# Design review: a nanobody against a Lactobacillaceae UPF0342 protein

The starting design was a nanobody (VHH) whose three binding loops, CDR1 to CDR3, lay across a mostly helical surface of the UPF0342 protein FC84_GL001246 from Lapidilactobacillus. All structures and binding outcomes here were computed, not measured.

Target: MTVNIYDNANEMADALRQLPQFTALQAAFGKMKADPIAYGMYQQMQQIQGELQQKQMSGQEVTDEDVQQLRDLGDKLMKVDMMKDLMDREREMNSVMDEINGIVTKPITDLYRG

Starting nanobody: QVQLVESGGGLVQPGGSLRLSCAASGRDFSLYFINWVRQPPGKGLEWVSGISDVVDNGVYADSVEGRFTIIRDNDKKMVYLQMTSLKTEDTAVYYCAKDPNFLGFGSFGLESEGQGTQVTVSS

In silico complex, binder last:
């Protein structure tokens, strides 16, 4: 008898889509996307984060200018009430993902920790 | 890279108070969204609170809002969790952890590197 772990992973993804935390995240993200200014800044934030992560992976130094650019945009985003709501929903969903990761990895961590 | 070390745990009675500390070392502390997560006995991880330079008042799980306060001190590279009105349900090992993405936007998953600090709330 063979275990197909990927069937279980797909079932988990289906359950995830039904969670109240996921539905709330979906709604919050939709509100942000409907505001062209907020969504534009959010997309710019994601682009800058990606560029800085690439710099770190390639060994390039993150400069004070890079940091200031990211902080300035983040400050603007956090002045918008819907962005605070979105971040709250992201935190709630992230907590679920972290808990799931802990459950999934426990057999391996137990093996090495005893 | 930022390394995080937790301290300040202990034994307190219900209704008591405790302040946890998360000491950071390394570059660019101000870029990171720093979280407190906890693991109650025999249970999985539960997110508690988080803060960054752009999240002025922090964000909190419903179960701790109004009782816990997260505080960031960039000069000392510290994040604190001030806990009040503690309940037996708050008993856990508490970890501080950074988000994979800067400032916490669109981040999923947490990177915990410390051993945690034990908080025990018992009559």
């Amino acid at each position: 008898m063979t275990v197909n772990i990927y069937d279980n992973a797909n079932e988990m993804a289906d359950a995830l889509r039904q969670l109240p935390q996921f539905t709330a995240l979906q709604a919050a993200f939709g509100k942000m996307k409907a505001d062209p200014i907020a969504y534009g800044m959010y997309q710019q934030m994601q682009q800058i984060q990606g560029e800085l992560q690439q710099k770190q992976m390639s060994g390039q130094e993150v400069t004070d200018e890079d940091v200031q650019q990211l902080r300035d945009l983040g400050d603007k985003l956090m002045k918008v009430d819907m962005m605070k709501d979105l971040m709250d929903r992201e935190r709630e969903m992230n907590s679920v993902m972290d808990e799931i990761n802990g459950i999934v990895t426990k057999p391996i961590t137990d093996l090495y920790r005893g | 890279q930022v390394q995080l070390v937790e301290s300040g745990g202990g034994l307190v009675q219900p209704g008591g108070s405790l302040r946890l500390s998360c000491a950071a070392s390394g570059r660019d502390f101000s870029l990171y969204f720093i979280n407190w997560v906890r693991q109650p006995p025999g249970k999985g991880l539960e997110w508690v609170s988080g803060i960054s330079d752009v999240v002025d008042n922090g964000v909190y799980a419903d179960s701790v809002e109004g009782r816990f306060t997260i505080i960031r001190d960039n000069d000392k590279k510290m994040v604190y969790l001030q806990m009040t009105s503690l309940k037996t349900e708050d008993t856990a090992v508490y970890y501080c952890a950074k988000d994979p993405n800067f400032l916490g936007f669109g981040s999923f998953g947490l990177e915990s590197e410390g051993q945690g600090t034990q908080v025990t709330v018992s009559s």

Numbering is sequential along each chain, without an antibody scheme. CDR1 sat near target E61 to V67, and CDR2 against target R71 to M78. CDR3 set F102, F105 and F108 into largely hydrophobic patches, while its backbone hydrogen-bonded to target Q49, E90, R91 and N94.

Every substitution was in the nanobody, and each mutant was compared with the template, the best design up to that point.

## 1. F102W + G104Y

In CDR3, F102 touched target Q49, L52 and L70, and the G104 backbone hydrogen-bonded to target R91. The mutant ranked lower and was dropped. It could not be placed reliably; added bulk may have been responsible, but neither substitution was tested alone.

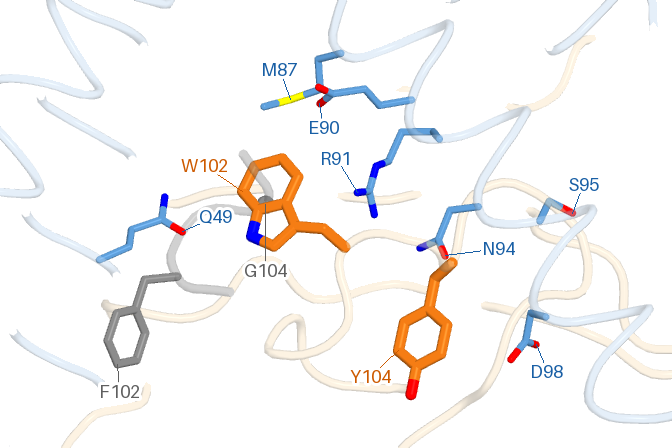
F102W + G104Y overlaid on the template's pose near target Q49 and R91, with old side chains gray, new ones orange and target residues blue. Only one of the repeated predictions is pictured each time, with dashes for its possible hydrogen bonds; a bond that most other predictions lack is treated as absent in the text.

## 2. S30R

S30 in CDR1 only grazed target V67. The modelled interface improved, making this the template. R30 lay against V67 and formed a salt bridge with target D64, although binder L31 lost its V67 contact. The longer side chain probably covered surface that serine could hardly reach.

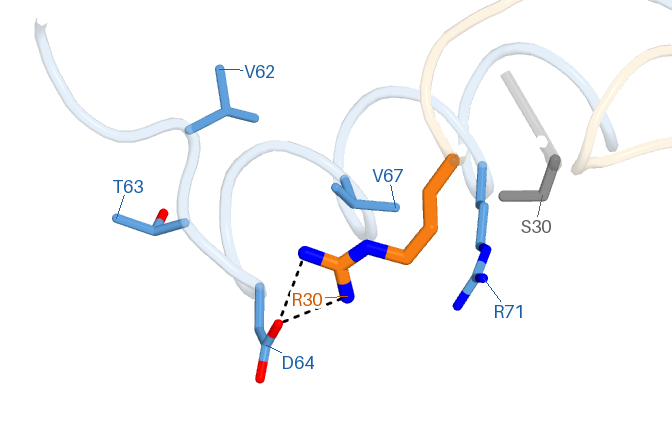
S30R beside target D64 and V67.

## 3. D28I

D28 in CDR1 hydrogen-bonded to target Q56 and rested against target V62. Isoleucine was predicted to impair binding severely. No dependable pose emerged, possibly because a hydrocarbon side chain cannot accept glutamine's hydrogen bond.

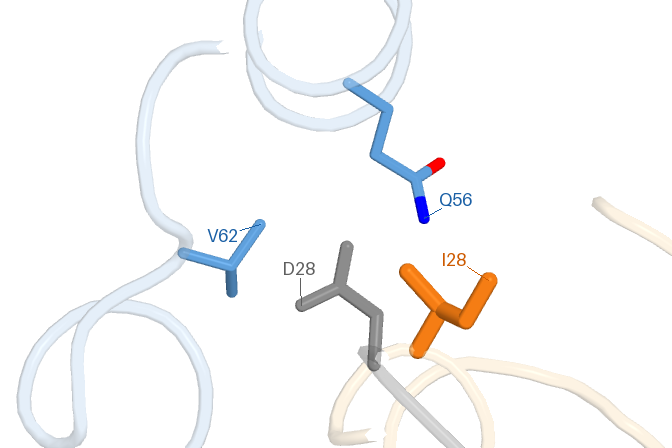
D28I overlaid on the template's pose near target Q56 and V62.

## 4. G104I

G104 met target R91 through its backbone. This mutant underperformed in silico, and its placement was uncertain. The loop may need glycine's small size or flexibility here, which would also fit the earlier mutant containing tyrosine.

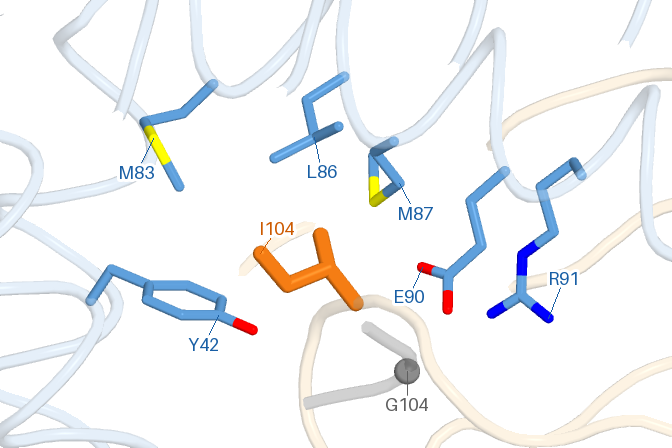
G104I near target M87, E90 and R91.

## 5. D53G

D53 in CDR2 formed a salt bridge with target R71. Glycine ranked higher and was carried forward. It made no lasting contact itself, but binder V54 gained a backbone hydrogen bond to R71, V55 reached target G74, and the P100 backbone bonded to target Q49. Removing the side chain probably let the loop settle against the helix.

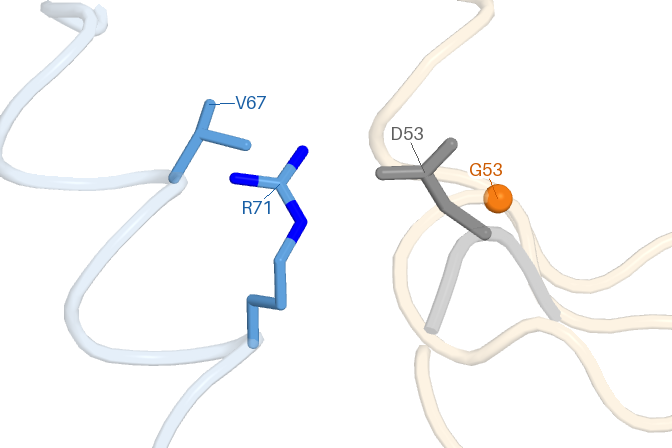
D53G beside target V67 and R71.

## 6. F102V

F102 lay among target Q49, L52, Q53 and L70. With valine, the modelled interface deteriorated. Contact with Q49 and L70 survived, but L52 and Q53 were lost, as were hydrogen bonds from binder Y32 and P100. Valine was apparently too short to span the patch.

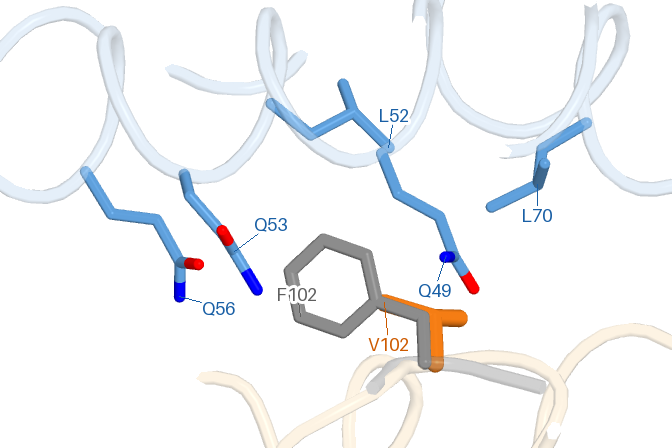
F102V among target Q49, L52, Q53 and L70.

## 7. V54K

V54 in CDR2 touched target L70 and R71, with a backbone hydrogen bond to the latter. The mutant ranked far lower and had no trustworthy pose. A positive charge plausibly suited neither the hydrophobic leucine nor the like-charged arginine.

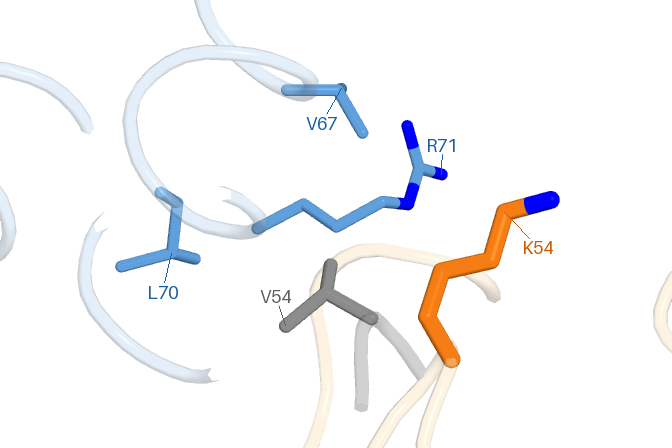
V54K overlaid on the template's pose near target L70 and R71.

## 8. R30K

R30 paired with target D64 and leaned on target V67. Lysine underperformed in silico. It kept the salt bridge but lost V67, and binder P100 lost its bond to target Q49. Charge alone therefore seemed insufficient.

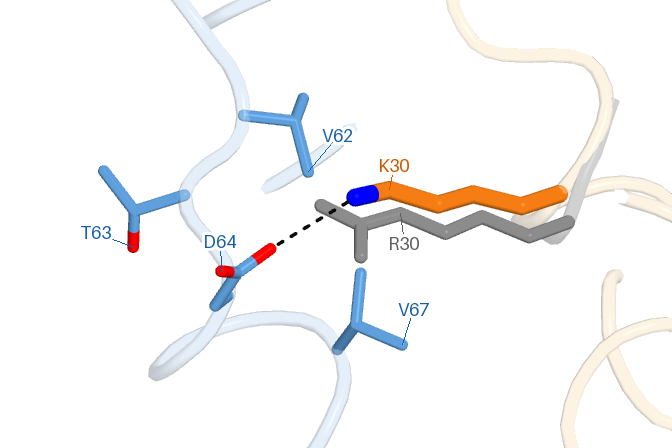
R30K beside target D64 and V67.

## 9. D28V

In this template, D28 still hydrogen-bonded to target Q56. Valine ranked far lower, without a reliable placement. Together with isoleucine, it suggested that a branched hydrophobic residue could not replace aspartate's polar contact or its influence on loop shape.

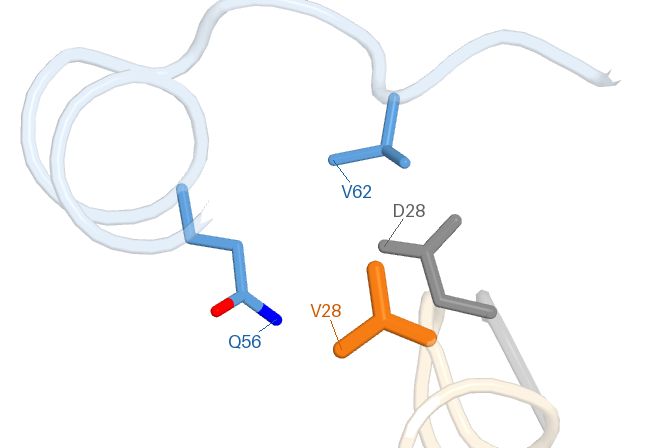
D28V near target Q56 and V62.

## 10. V54I

V54 sat against target L70 and R71. The ranking was essentially unchanged, so the template kept valine. Isoleucine preserved those contacts and the backbone bond, while binder R30 gained a hydrogen bond to the target V62 backbone. The site appeared to tolerate a slightly larger aliphatic group.

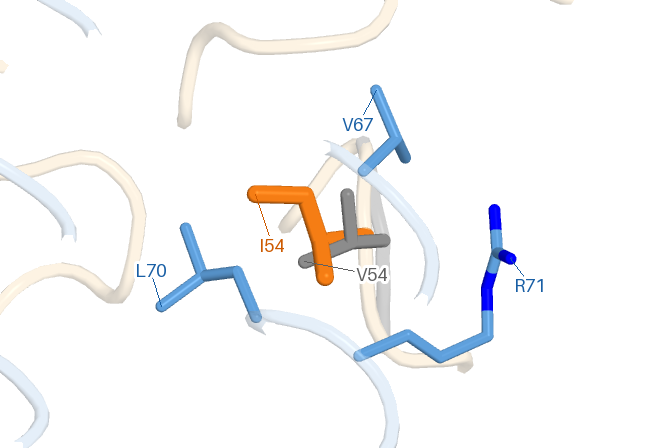
V54I beside target L70 and R71.

## 11. R30G

R30 engaged target D64 and V67. Removing its side chain was predicted to impair binding. Glycine held neither contact, and binder P100 again lost its bond to target Q49. New contact between binder V59 and target M87 apparently did not compensate.

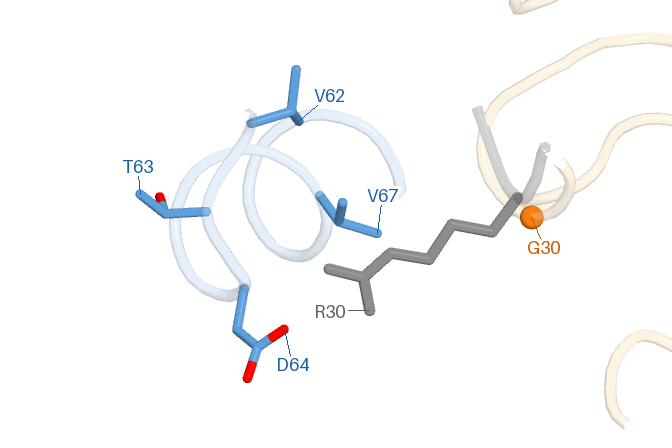
R30G near target D64 and V67.

## 12. F33E

F33, at the end of CDR1, only brushed target R91. Glutamate underperformed by a wide margin in silico. No credible pose formed, despite the opposite charges. So slight an original contact does not explain the loss; the ring may have supported the nanobody's own loops.

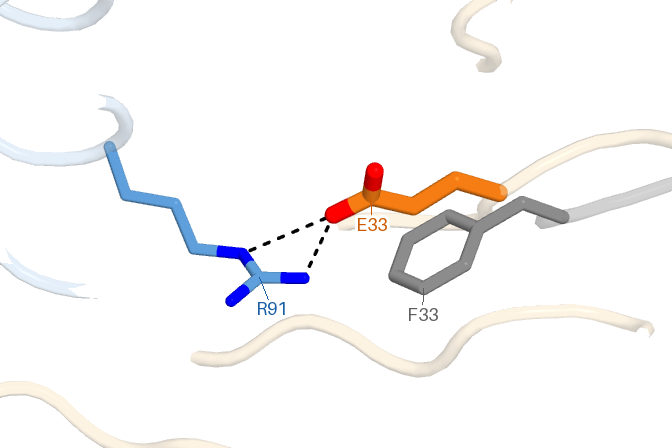
F33E beside target R91.

## 13. N101V

N101 in CDR3 lightly touched target M45, Q46 and Q49. The modelled interface deteriorated sharply. Yet valine rested on Q49, and binder F108 gained contact with target L25. These contacts leave the result unexplained, though asparagine may have helped shape the loop.

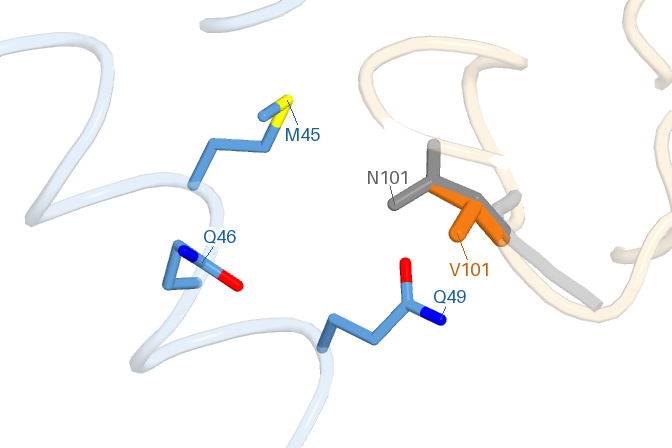
N101V near target M45, Q46 and Q49.

## 14. L31W

L31 in CDR1 lay against target V62. Tryptophan ranked far lower. It spread over target V62, T63, D64 and V67 and hydrogen-bonded to the V62 backbone. However, binder D28 lost target Q56 and approached the like-charged E61, while binder R30 lost V67. Disturbing these neighbours probably cost more than the ring added.

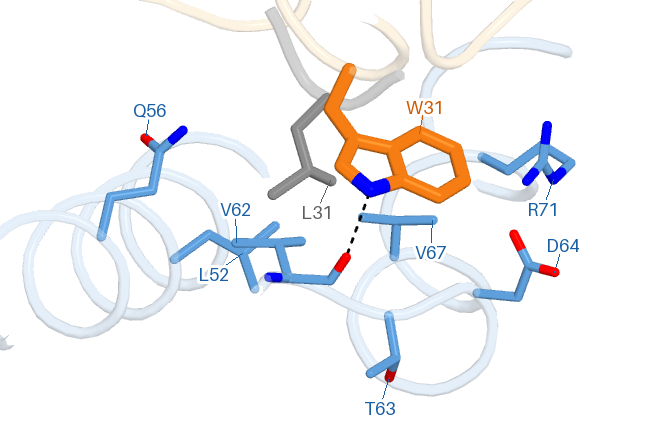
L31W among target Q56, V62, T63, D64 and V67.

## 15. N57Y + G106H

N57 in CDR2 scarcely reached target M78, while G106 in CDR3 made a backbone hydrogen bond to target E90. The pair outperformed the template in silico and was carried forward. Y57 lay against target M78 and M87, H106 kept the E90 bond, and binder V55 gained contacts, although G104 and G109 lost their backbone bonds. Aromatic rings pack well against methionine, which offers a plausible reason, but this mutant alone could not separate the substitutions.

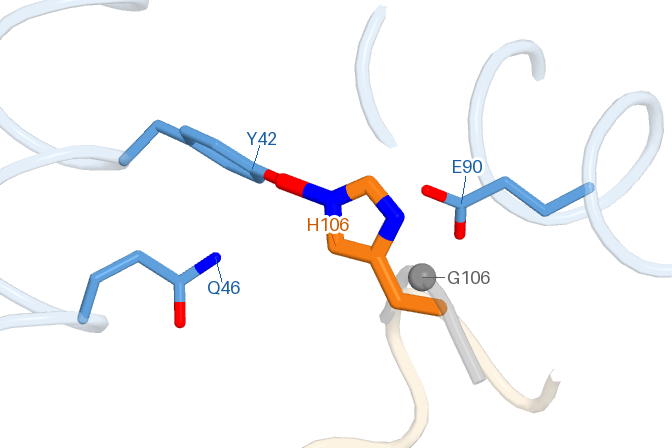
G106H near target Y42, Q46 and E90.

## 16. R30V

R30 now bonded to the target V62 backbone as well as engaging D64 and V67. Valine ranked about level, and arginine stayed. Of those contacts, V30 kept only V67. Since serine, lysine and glycine all lacked firm contact there, covering V67 probably mattered more than the salt bridge.

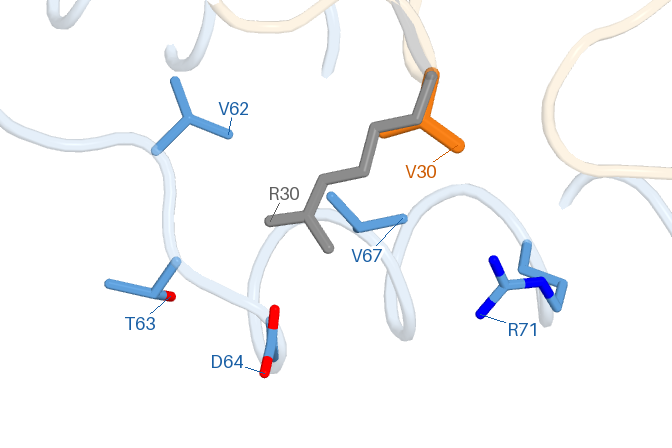
R30V beside target V62, D64 and V67.

## 17. L103F + H106G

L103 in CDR3 touched target M45, L70 and G74, and the H106 backbone bonded to target E90. The combination was predicted to impair binding. Both positions kept their partners, while binder F105 lost target Y42 and P100 gained a backbone bond to target Q53. The larger ring, the loss of histidine or both may have shifted the loop.

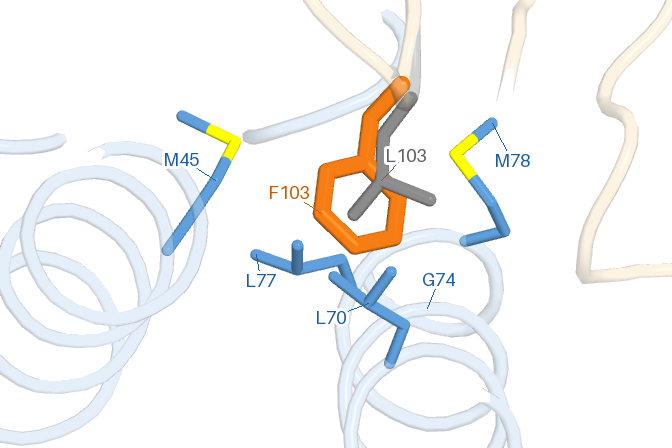
L103F among target M45, L70 and G74.

## The final design

The best design carried S30R + D53G + N57Y + G106H. It ranked far higher than the start, and its interface was predicted with moderate confidence.

Final nanobody: QVQLVESGGGLVQPGGSLRLSCAASGRDFRLYFINWVRQPPGKGLEWVSGISGVVDYGVYADSVEGRFTIIRDNDKKMVYLQMTSLKTEDTAVYYCAKDPNFLGFHSFGLESEGQGTQVTVSS

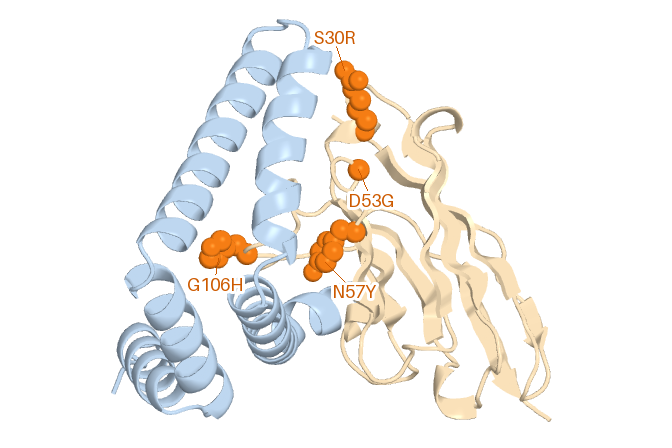
The final complex, with the target pale blue, the binder pale orange and side chains that differ from the start as orange spheres.

## What the predictions favored

The predictions favored a hydrophobic CDR3 core. Binder F102 spanned target Q49, L52, Q53 and L70, with L103 alongside. F105 lay in a methionine-rich patch and F108 against target L25 and M93, though neither was varied. Backbone hydrogen bonds to target Q49, E90 and N94 accompanied this packing.

In CDR2, they favored glycine at 53, valine or isoleucine at 54, and Y57 in combination with CDR3's H106. In CDR1, they favored D28 facing target Q56 and a residue at 30 that covered target V67, either arginine or valine.

They argued against branched hydrophobic residues at binder positions 28, 101 and 104, lysine or glycine at 30, tryptophan at 31, glutamate at 33, lysine at 54 and valine at 102. Extra contacts and salt bridges did not by themselves predict better binding, so a substitution is best judged together with its effect on neighbouring residues.